The target is a mycothiol-dependent maleylpyruvate isomerase metal-binding domain-containing protein from Chloroflexota.

Target sequence: MATREEIIAGLELTVAQGKRTTSLFDEGEWESKRACGWTPKEVYSHLASVAAVVPNLAQGLMNAPEDRDIALRVDDVDEMNARSVAAMASMTPEQVMAAFEGNYQKLIDFVKSLPDEQLKAKRRFFSQAVAVSDILANVIMLHGVHHVYEAASRSGAPA

Starting minibinder: MEKQIKILRKKIKELREFLKEEKKIFPDGKGVDEAIKAFIRVLDSLEKLVKEGNISFVKFVFKEY

Backbone model:
Amino acid sequence: MATREEIIAGLELTVAQGKRTTSLFDEGEWESKRACGWTPKEVYSHLASVAAVVPNLAQGLMNAPEDRDIALRVDDVDEMNARSVAAMASMTPEQVMAAFEGNYQKLIDFVKSLPDEQLKAKRRFFSQAVAVSDILANVIMLHGVHHVYEAASRSGAPA
Amino acid sequence: MEKQIKILRKKIKELREFLKEEKKIFPDGKGVDEAIKAFIRVLDSLEKLVKEGNISFVKFVFKEY
């Protein structure tokens, strides 16, 4: 089971990795599509948007009946992500990165604020009984570093 | 199912290698080592699910549909 300290350290490292791997990007690099179909600007828009909503998702999980299985529909997730990315399309890369950093800090503060009993609580997620701490470790910590890697990898990598 | 498993295993492998290289770039401190160990432990658990054919959660985590 992931600890609070491990989750916070993972989020902090994710932000540091995002800043380092994009520090030399010029405009062409920021607009160059990656294998996932998004540009780096779109990837970081997505990360900022997810970080902004995760506290509400975590509250929803903790408030749900323990036996209720939570599994999101793929089409609904894709549509939500597309709308979130489109909502940030007019921002500059600098503005997007500032939102990513700020929202990740709020997310770190949220994780610091969770009681131990809520982190240890088991919920049903994609047909598995999983601790809330492990949901956070997968959905925001690992998910975050995965997208940082995608944005760091040049467009045109083998499809 | 077989194609999806191949894709997920490749993503897990690539992310393991990225994390190993990132450790060299951020050589410092308890926080970095702690974070990398936690990332690897999560990847190990996801790889176990993939090997068992239980991929719905792994697909969601990697945004792979």
């Amino acid at each position: 089971m992931a600890t609070r300290e491990e989750i916070i350290a993972g989020l902090e490292l994710t932000v540091a990795q995002g800043k380092r791997t994009t520090s030399l990007f010029d405009e062409g690099e920021w607009e160059s599509k990656r294998a996932c179909g998004w540009t780096p600007k779109e990837v970081y828009s997505h990360l900022a948007s997810v970080a902004a909503v995760v506290p509400n998702l975590a509250q929803g999980l903790m408030n749900a009946p323990e036996d209720r299985d939570i599994a999101l529909r793929v089409d609904d997730v894709d549509e939500m992500n597309a709308r979130s990315v489109a909502a940030m399309a007019s921002m500059t890369p600098e503005q997007v990165m500032a939102a990513f950093e700020g929202n990740y800090q709020k997310l770190i503060d949220f994780v610091k604020s969770l009681p131990d009993e809520q982190l240890k609580a088991k919920r049903r997620f994609f047909s598995q009984a999983v601790a809330v701490s492990d949901i956070l470790a997968n959905v925001i910590m690992l998910h975050g570093v995965h997208h940082v890697y995608e944005a760091a990898s040049r467009s045109g990598a083998p499809a | 199912m077989e194609k999806q498993i191949k894709i997920l295993r490749k993503k897990i492998k690539e992310l393991r290698e990225f994390l190993k290289e990132e450790k060299k770039i951020f050589p410092d401190g308890k926080g970095v080592d702690e974070a990398i160990k936690a990332f690897i432990r999560v990847l190990d658990s996801l790889e176990k699910l993939v090997k068992e054919g239980n991929i719905s959660f792994v697909k969601f985590v990697f945004k792979e549909y």

Every structure and binding outcome here is computed, not measured.

What does A38Y/N54L/K63W do to the starting binder? Its A38 rests on target E6, while N54 grazes target Q128 and K63 skims target H46, D78, N81 and H147.

Result: The design ranks worse, so the start remains the running best. Y38 hydrogen-bonds to target D134, W63 lies against target H46, V77, N81 and H143, and L54 finds no steady partner. Binder A35 and V42 lose target L13 and L142, respectively, which may outweigh the gains.

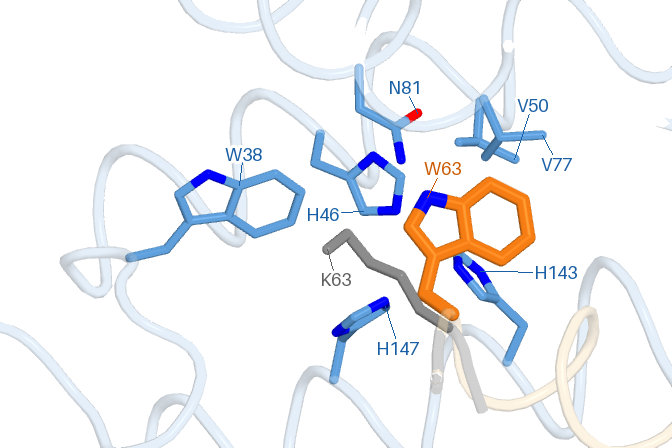
K63W near target H46, V77, N81 and H143, with the old side chain gray, the new one orange and target residues blue. The close-ups each come from a single predicted structure, whose polar contacts are dashed; some don't hold up in repeat predictions, and the text doesn't count them.

How does F57W fare? F57, in the binder's third helix, sits against target F125, F126 and N138.

Result: Predicted affinity is about the same, and F57 stays. Tryptophan keeps those partners and adds target V130 and I135, so the larger ring seems to fit without offering an advantage.

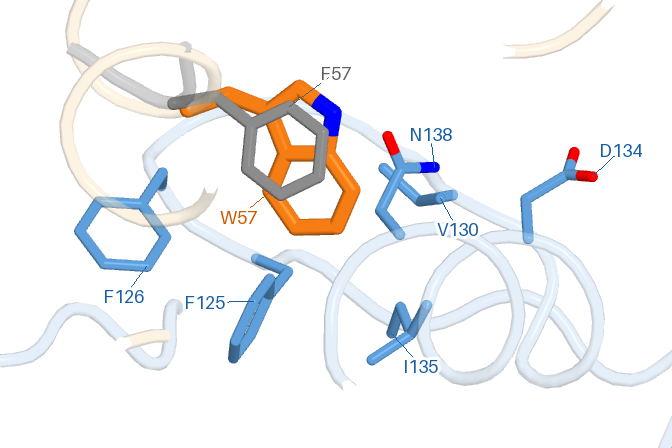
F57W beside target F125, F126, V130 and I135.

What about methionine there, as part of L46N/F57M? L46, in the binder's second helix, touches target L142.

Result: Predicted affinity rises, making this the running best. N46 hydrogen-bonds to target N138, and M57 keeps the partners F57 had. Either the pairing of two amides or methionine's flexible fit against aromatic rings could be responsible.

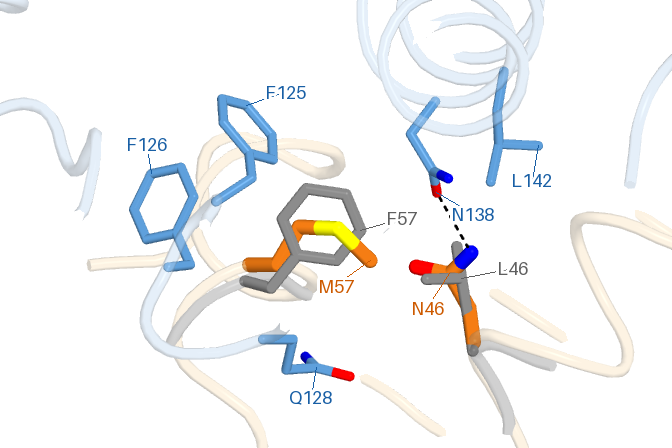
L46N/F57M with target F125, F126, N138 and L142.

What follows from L15M/A35I? L15, in the binder's first helix, meets target V145 and H146, and A35, in the second, meets target A9 and L13.

Result: The calculation disfavors the pair. M15 adds target Y149 and I35 keeps alanine's partners, but binder E14 loses its hydrogen bond to Y149 and binder I36 leaves L13. The new side chains may displace their neighbors.

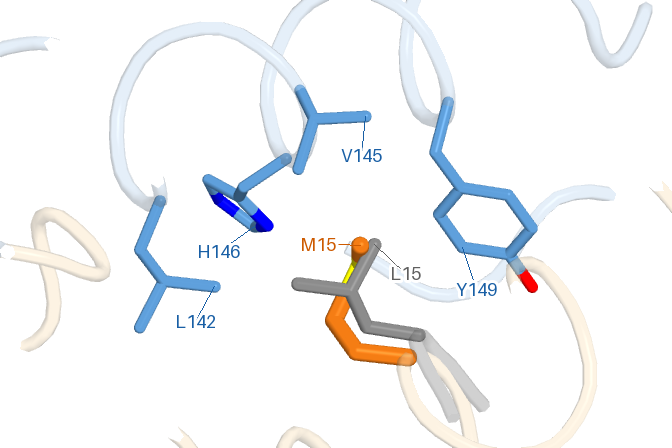
L15M among target V145, H146 and Y149.

Does A35F/F39H suit this part of the surface? One turn from binder A35 and its target partners A9 and L13, binder F39 spans target G10, L13, M141 and V145.

Result: Predicted affinity falls sharply. F35 still reaches both partners, but H39 lacks the L13 contact, as does binder I36. A polar histidine on a greasy patch and crowding at position 35 are both plausible causes.

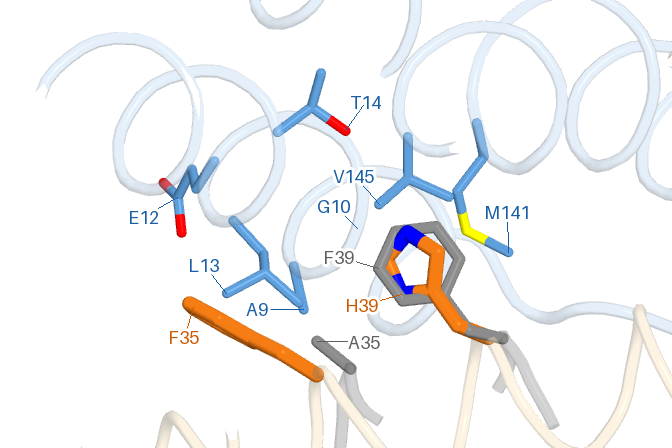
A35F/F39H facing target A9, L13, M141 and V145.

Where does E22K/V42I/L43M land? Binder E22 touches target Q17 and forms a salt bridge with R20. Binder V42 and L43 share target L142, with V42 also meeting A137 and N138.

Result: It ranks worse than the running best. K22 hydrogen-bonds to Q17, I42 trades N138 for target M141, and M43 stays on L142. A positive charge near R20, or extra bulk in the second helix, might be the cost.

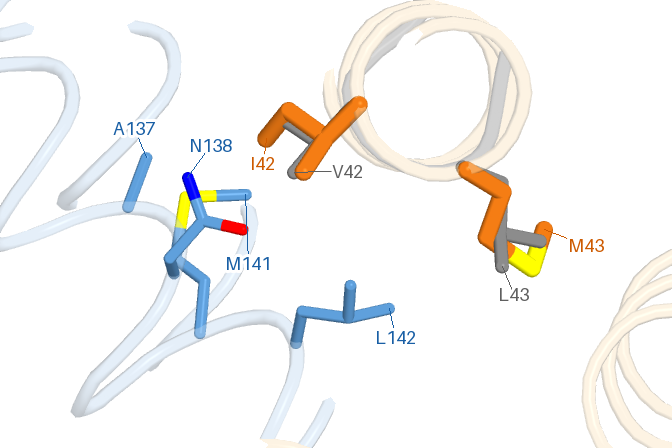
V42I/L43M against target A137, N138, M141 and L142.

What happens with N46Q/V61A? Binder N46 hydrogen-bonds to target N138, and V61, in the third helix, nestles among target N138, L142 and H143.

Result: The pair is expected to reduce affinity greatly. Q46 preserves the hydrogen bond, whereas A61 hardly reaches the target. Lost packing at position 61 is a likely cause, though the longer glutamine may contribute, and binder V42 also loses target A137 and N138.

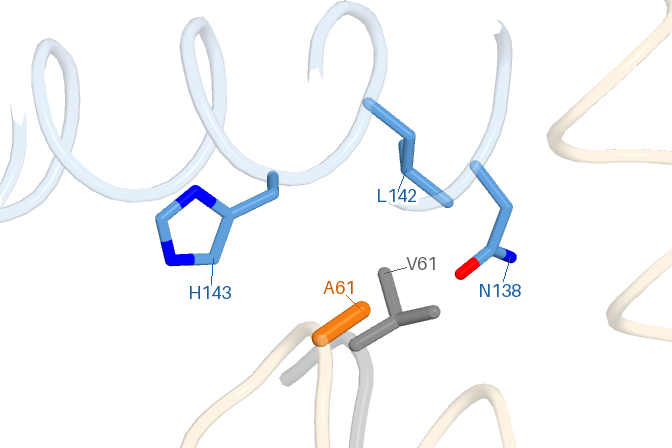
V61A next to target N138, L142 and H143.

How does the calculation treat F18Y/K63G/Y65E? Binder F18 leans on target Y149. In the binder's tail, K63 touches target W38 and forms a salt bridge with D78, while Y65 lies on target V74 and D78.

Result: The design ranks about level and is not kept. Y18 adds a hydrogen bond to target Q17, while G63 and E65 largely let go. These tail contacts may matter little, or a gain at position 18 may mask their loss.

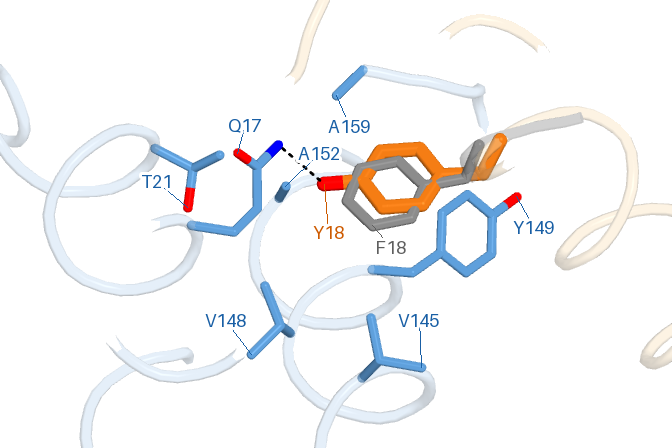
F18Y with target Q17, V145 and Y149.

What does E22V do alone? The glutamate, in the binder's first helix, contacts target Q17 and pairs with the charge of R20.

Result: The substitution is favored by the calculation and joins the running best. V22 rests on target L13 and Q17, while binder L19 gains target V145 and binder F39 gains target L142. Compact nonpolar packing appears more valuable here than the salt bridge.

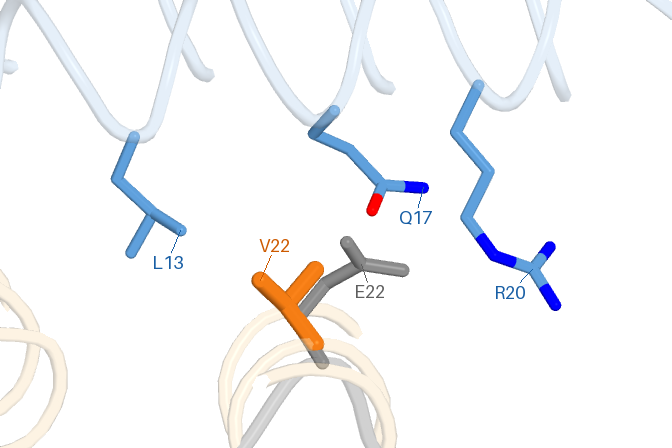
E22V near target L13, Q17 and R20.

And F26E, in the nearby binder loop? The phenylalanine covers target L13, A16 and Q17.

Result: Predicted affinity hardly moves, so F26 stays. E26 gives up that packing for a hydrogen bond to Q17, and binder F39 picks up L13, which together may compensate.

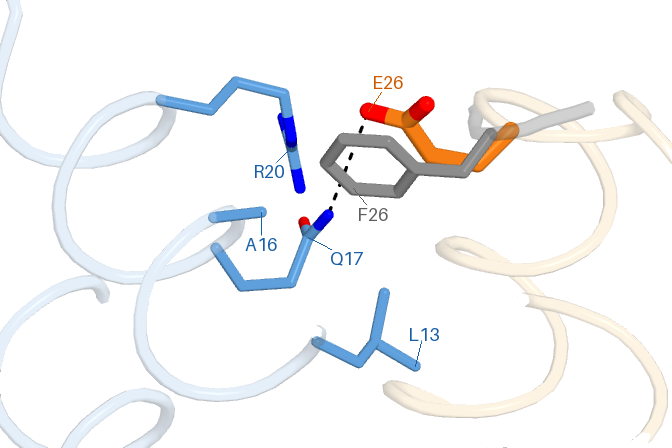
F26E beside target L13, A16, Q17 and R20.

How does V22Y/S56N/K63Q compare? Binder V22 touches target L13 and Q17, S56 touches target F126, and K63 engages target W38 and D78.

Result: Predicted affinity falls. Q63 hydrogen-bonds to target H46 and H147, while N56 only brushes F126. Y22 keeps valine's partners, but binder F26 loses target L13, A16 and Q17, suggesting that tyrosine crowds its neighbor.

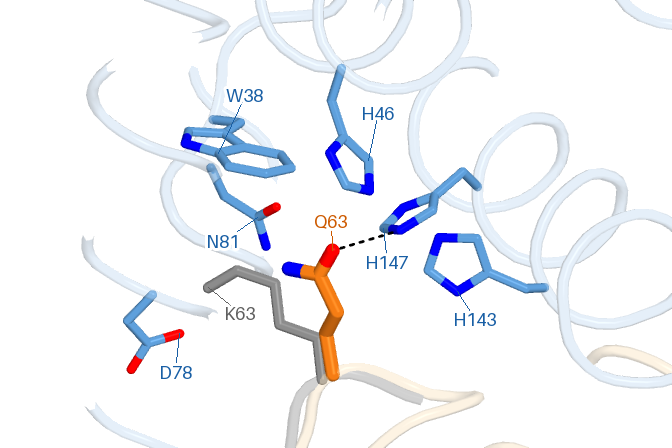
K63Q among target W38, H46, H143 and H147.

Does E64F make a difference? E64, in the binder's tail, has no lasting contact with the target.

Result: The ranking is essentially unchanged, and the substitution is left behind. F64 settles against target C36, W38, H46 and H147, so the contacts do not explain the flat outcome.

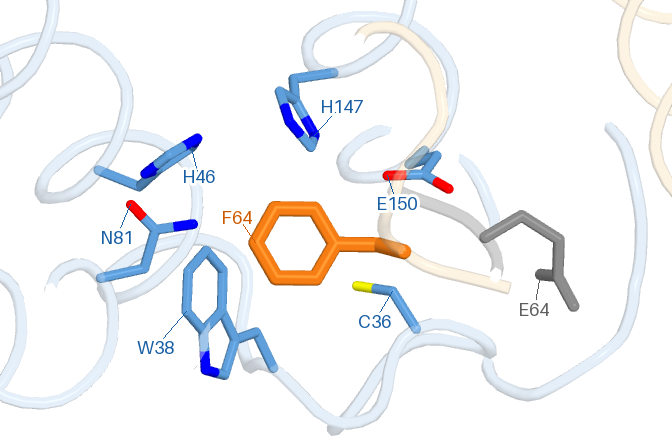
E64F near target C36, W38, H46 and H147, with the old binder laid onto the new pose.

What is the effect of A35G? It removes the binder methyl group that meets target A9 and L13.

Result: This substitution is expected to reduce affinity. G35 makes only faint contact with the target, and glycine also tends to destabilize helices. Given the earlier designs with larger residues here, alanine looks well sized for the space.

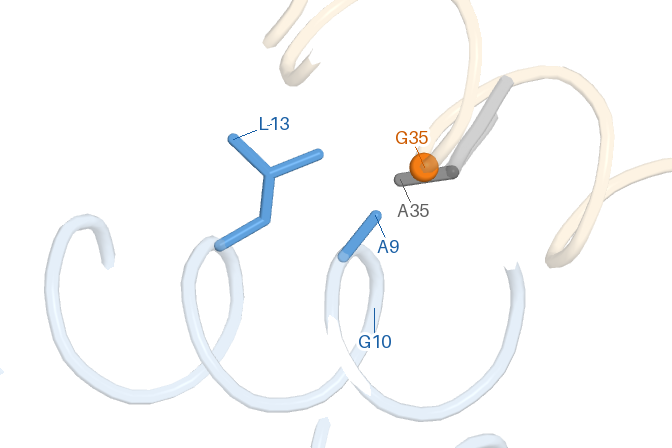
A35G opposite target A9, G10 and L13.

What comes of V42N/E64F? In the running best, binder V42 sits on target L142 and binder E64 has no steady partner.

Result: The design ranks worse. N42 only skims the surface around L142, and this time F64 finds no stable contact. Since E64F alone is neutral, the likely cause is a polar amide replacing valine against a leucine.

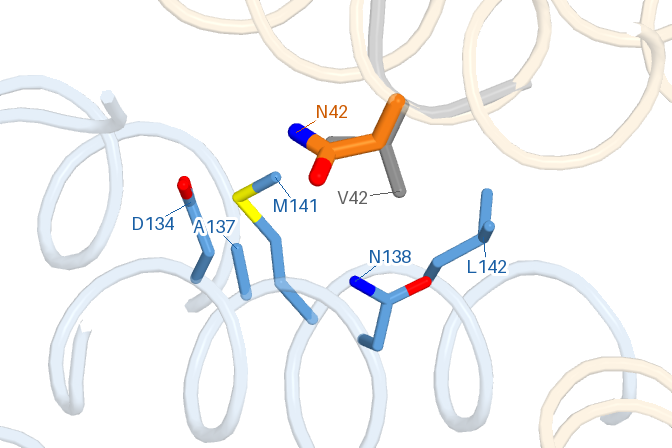
V42N with target A137, N138, M141 and L142.

What if the pair is extended to E34L/V42N/E64F? E34, in the binder's second helix, just grazes target E6.

Result: Predicted affinity roughly matches that of the running best, which stays in place. L34 lies along target E5, E6 and A9, while N42 and F64 remain largely disengaged. Comparison with the previous design suggests that leucine's added packing offsets the cost of the pair.

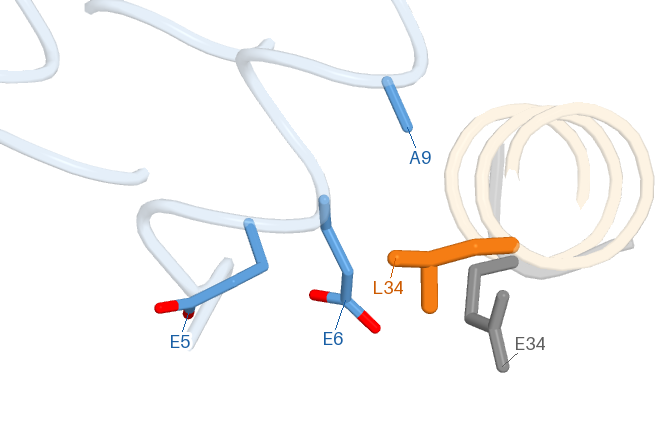
E34L alongside target E5, E6 and A9.

How does F18Y/G29M/S56G turn out? Binder F18 contacts target Q17, V148 and Y149, G29 in the binder's loop has no steady partner, and binder S56 touches target F126.

Result: The design ranks better and becomes the running best. Y18 hydrogen-bonds to Q17, M29 reaches target E12, L13 and A16, and G56 scarcely meets F126. Methionine's extra coverage around L13 is an appealing explanation, but none of the three substitutions is tested alone.

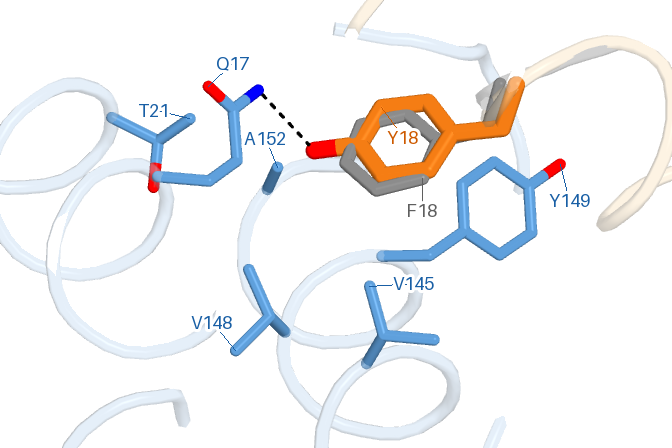
F18Y near target Q17, V148 and Y149.

Does N54Q change the picture? N54, in the loop before the binder's third helix, lightly brushes target Q128.

Result: Predicted affinity holds about steady, and N54 is retained. The longer glutamine hydrogen-bonds to Q128, perhaps gaining little because water can satisfy both amides just as well.

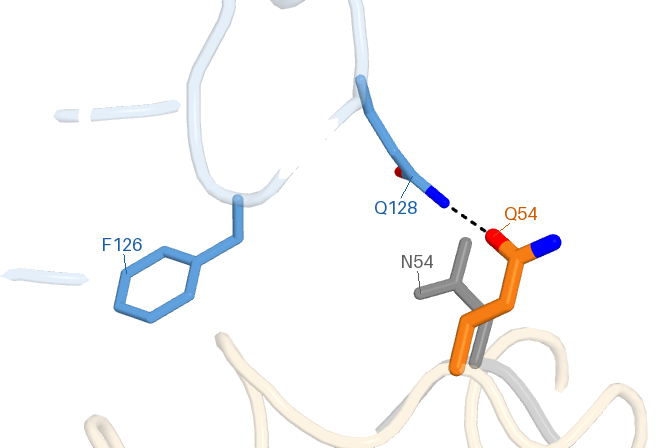
N54Q beside target F126 and Q128.

The best design overall carries F18Y/E22V/G29M/L46N/S56G/F57M. It ranks far better than the start, and its interface is predicted with confidence.

Final sequence: MEKQIKILRKKIKELREYLKEVKKIFPDMKGVDEAIKAFIRVLDSNEKLVKEGNIGMVKFVFKEY

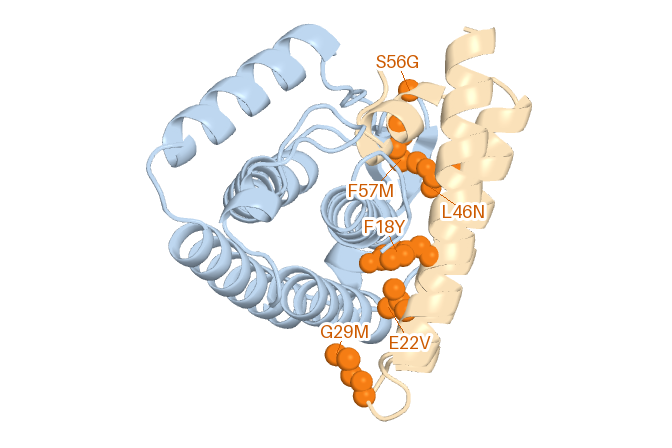
The final complex, with the target pale blue, the binder pale orange and side chains that differ from the start as orange spheres.

The predictions favor a binder that covers the target's nonpolar surface around L13, M141, L142 and V145 with closely fitting hydrophobic side chains. On the binder, the clearest evidence supports valine at 22 and alanine at 35. Combined substitutions also point to keeping F39, V42 and V61. Methionines at 29 and 57 belong to favored designs, as do Y18 and N46, which hydrogen-bond to target Q17 and N138, though their separate contributions are unknown.

The calculation argues against glycine at binder position 35 and, less directly, against bulk at 22 or 35, lysine at 22, polar residues at 39 or 42, and a smaller side chain at 61. Extra contacts from binder W57, F64 or Q54 leave predicted affinity about unchanged, so the predictions favor a snug central fit over simply touching more of the target.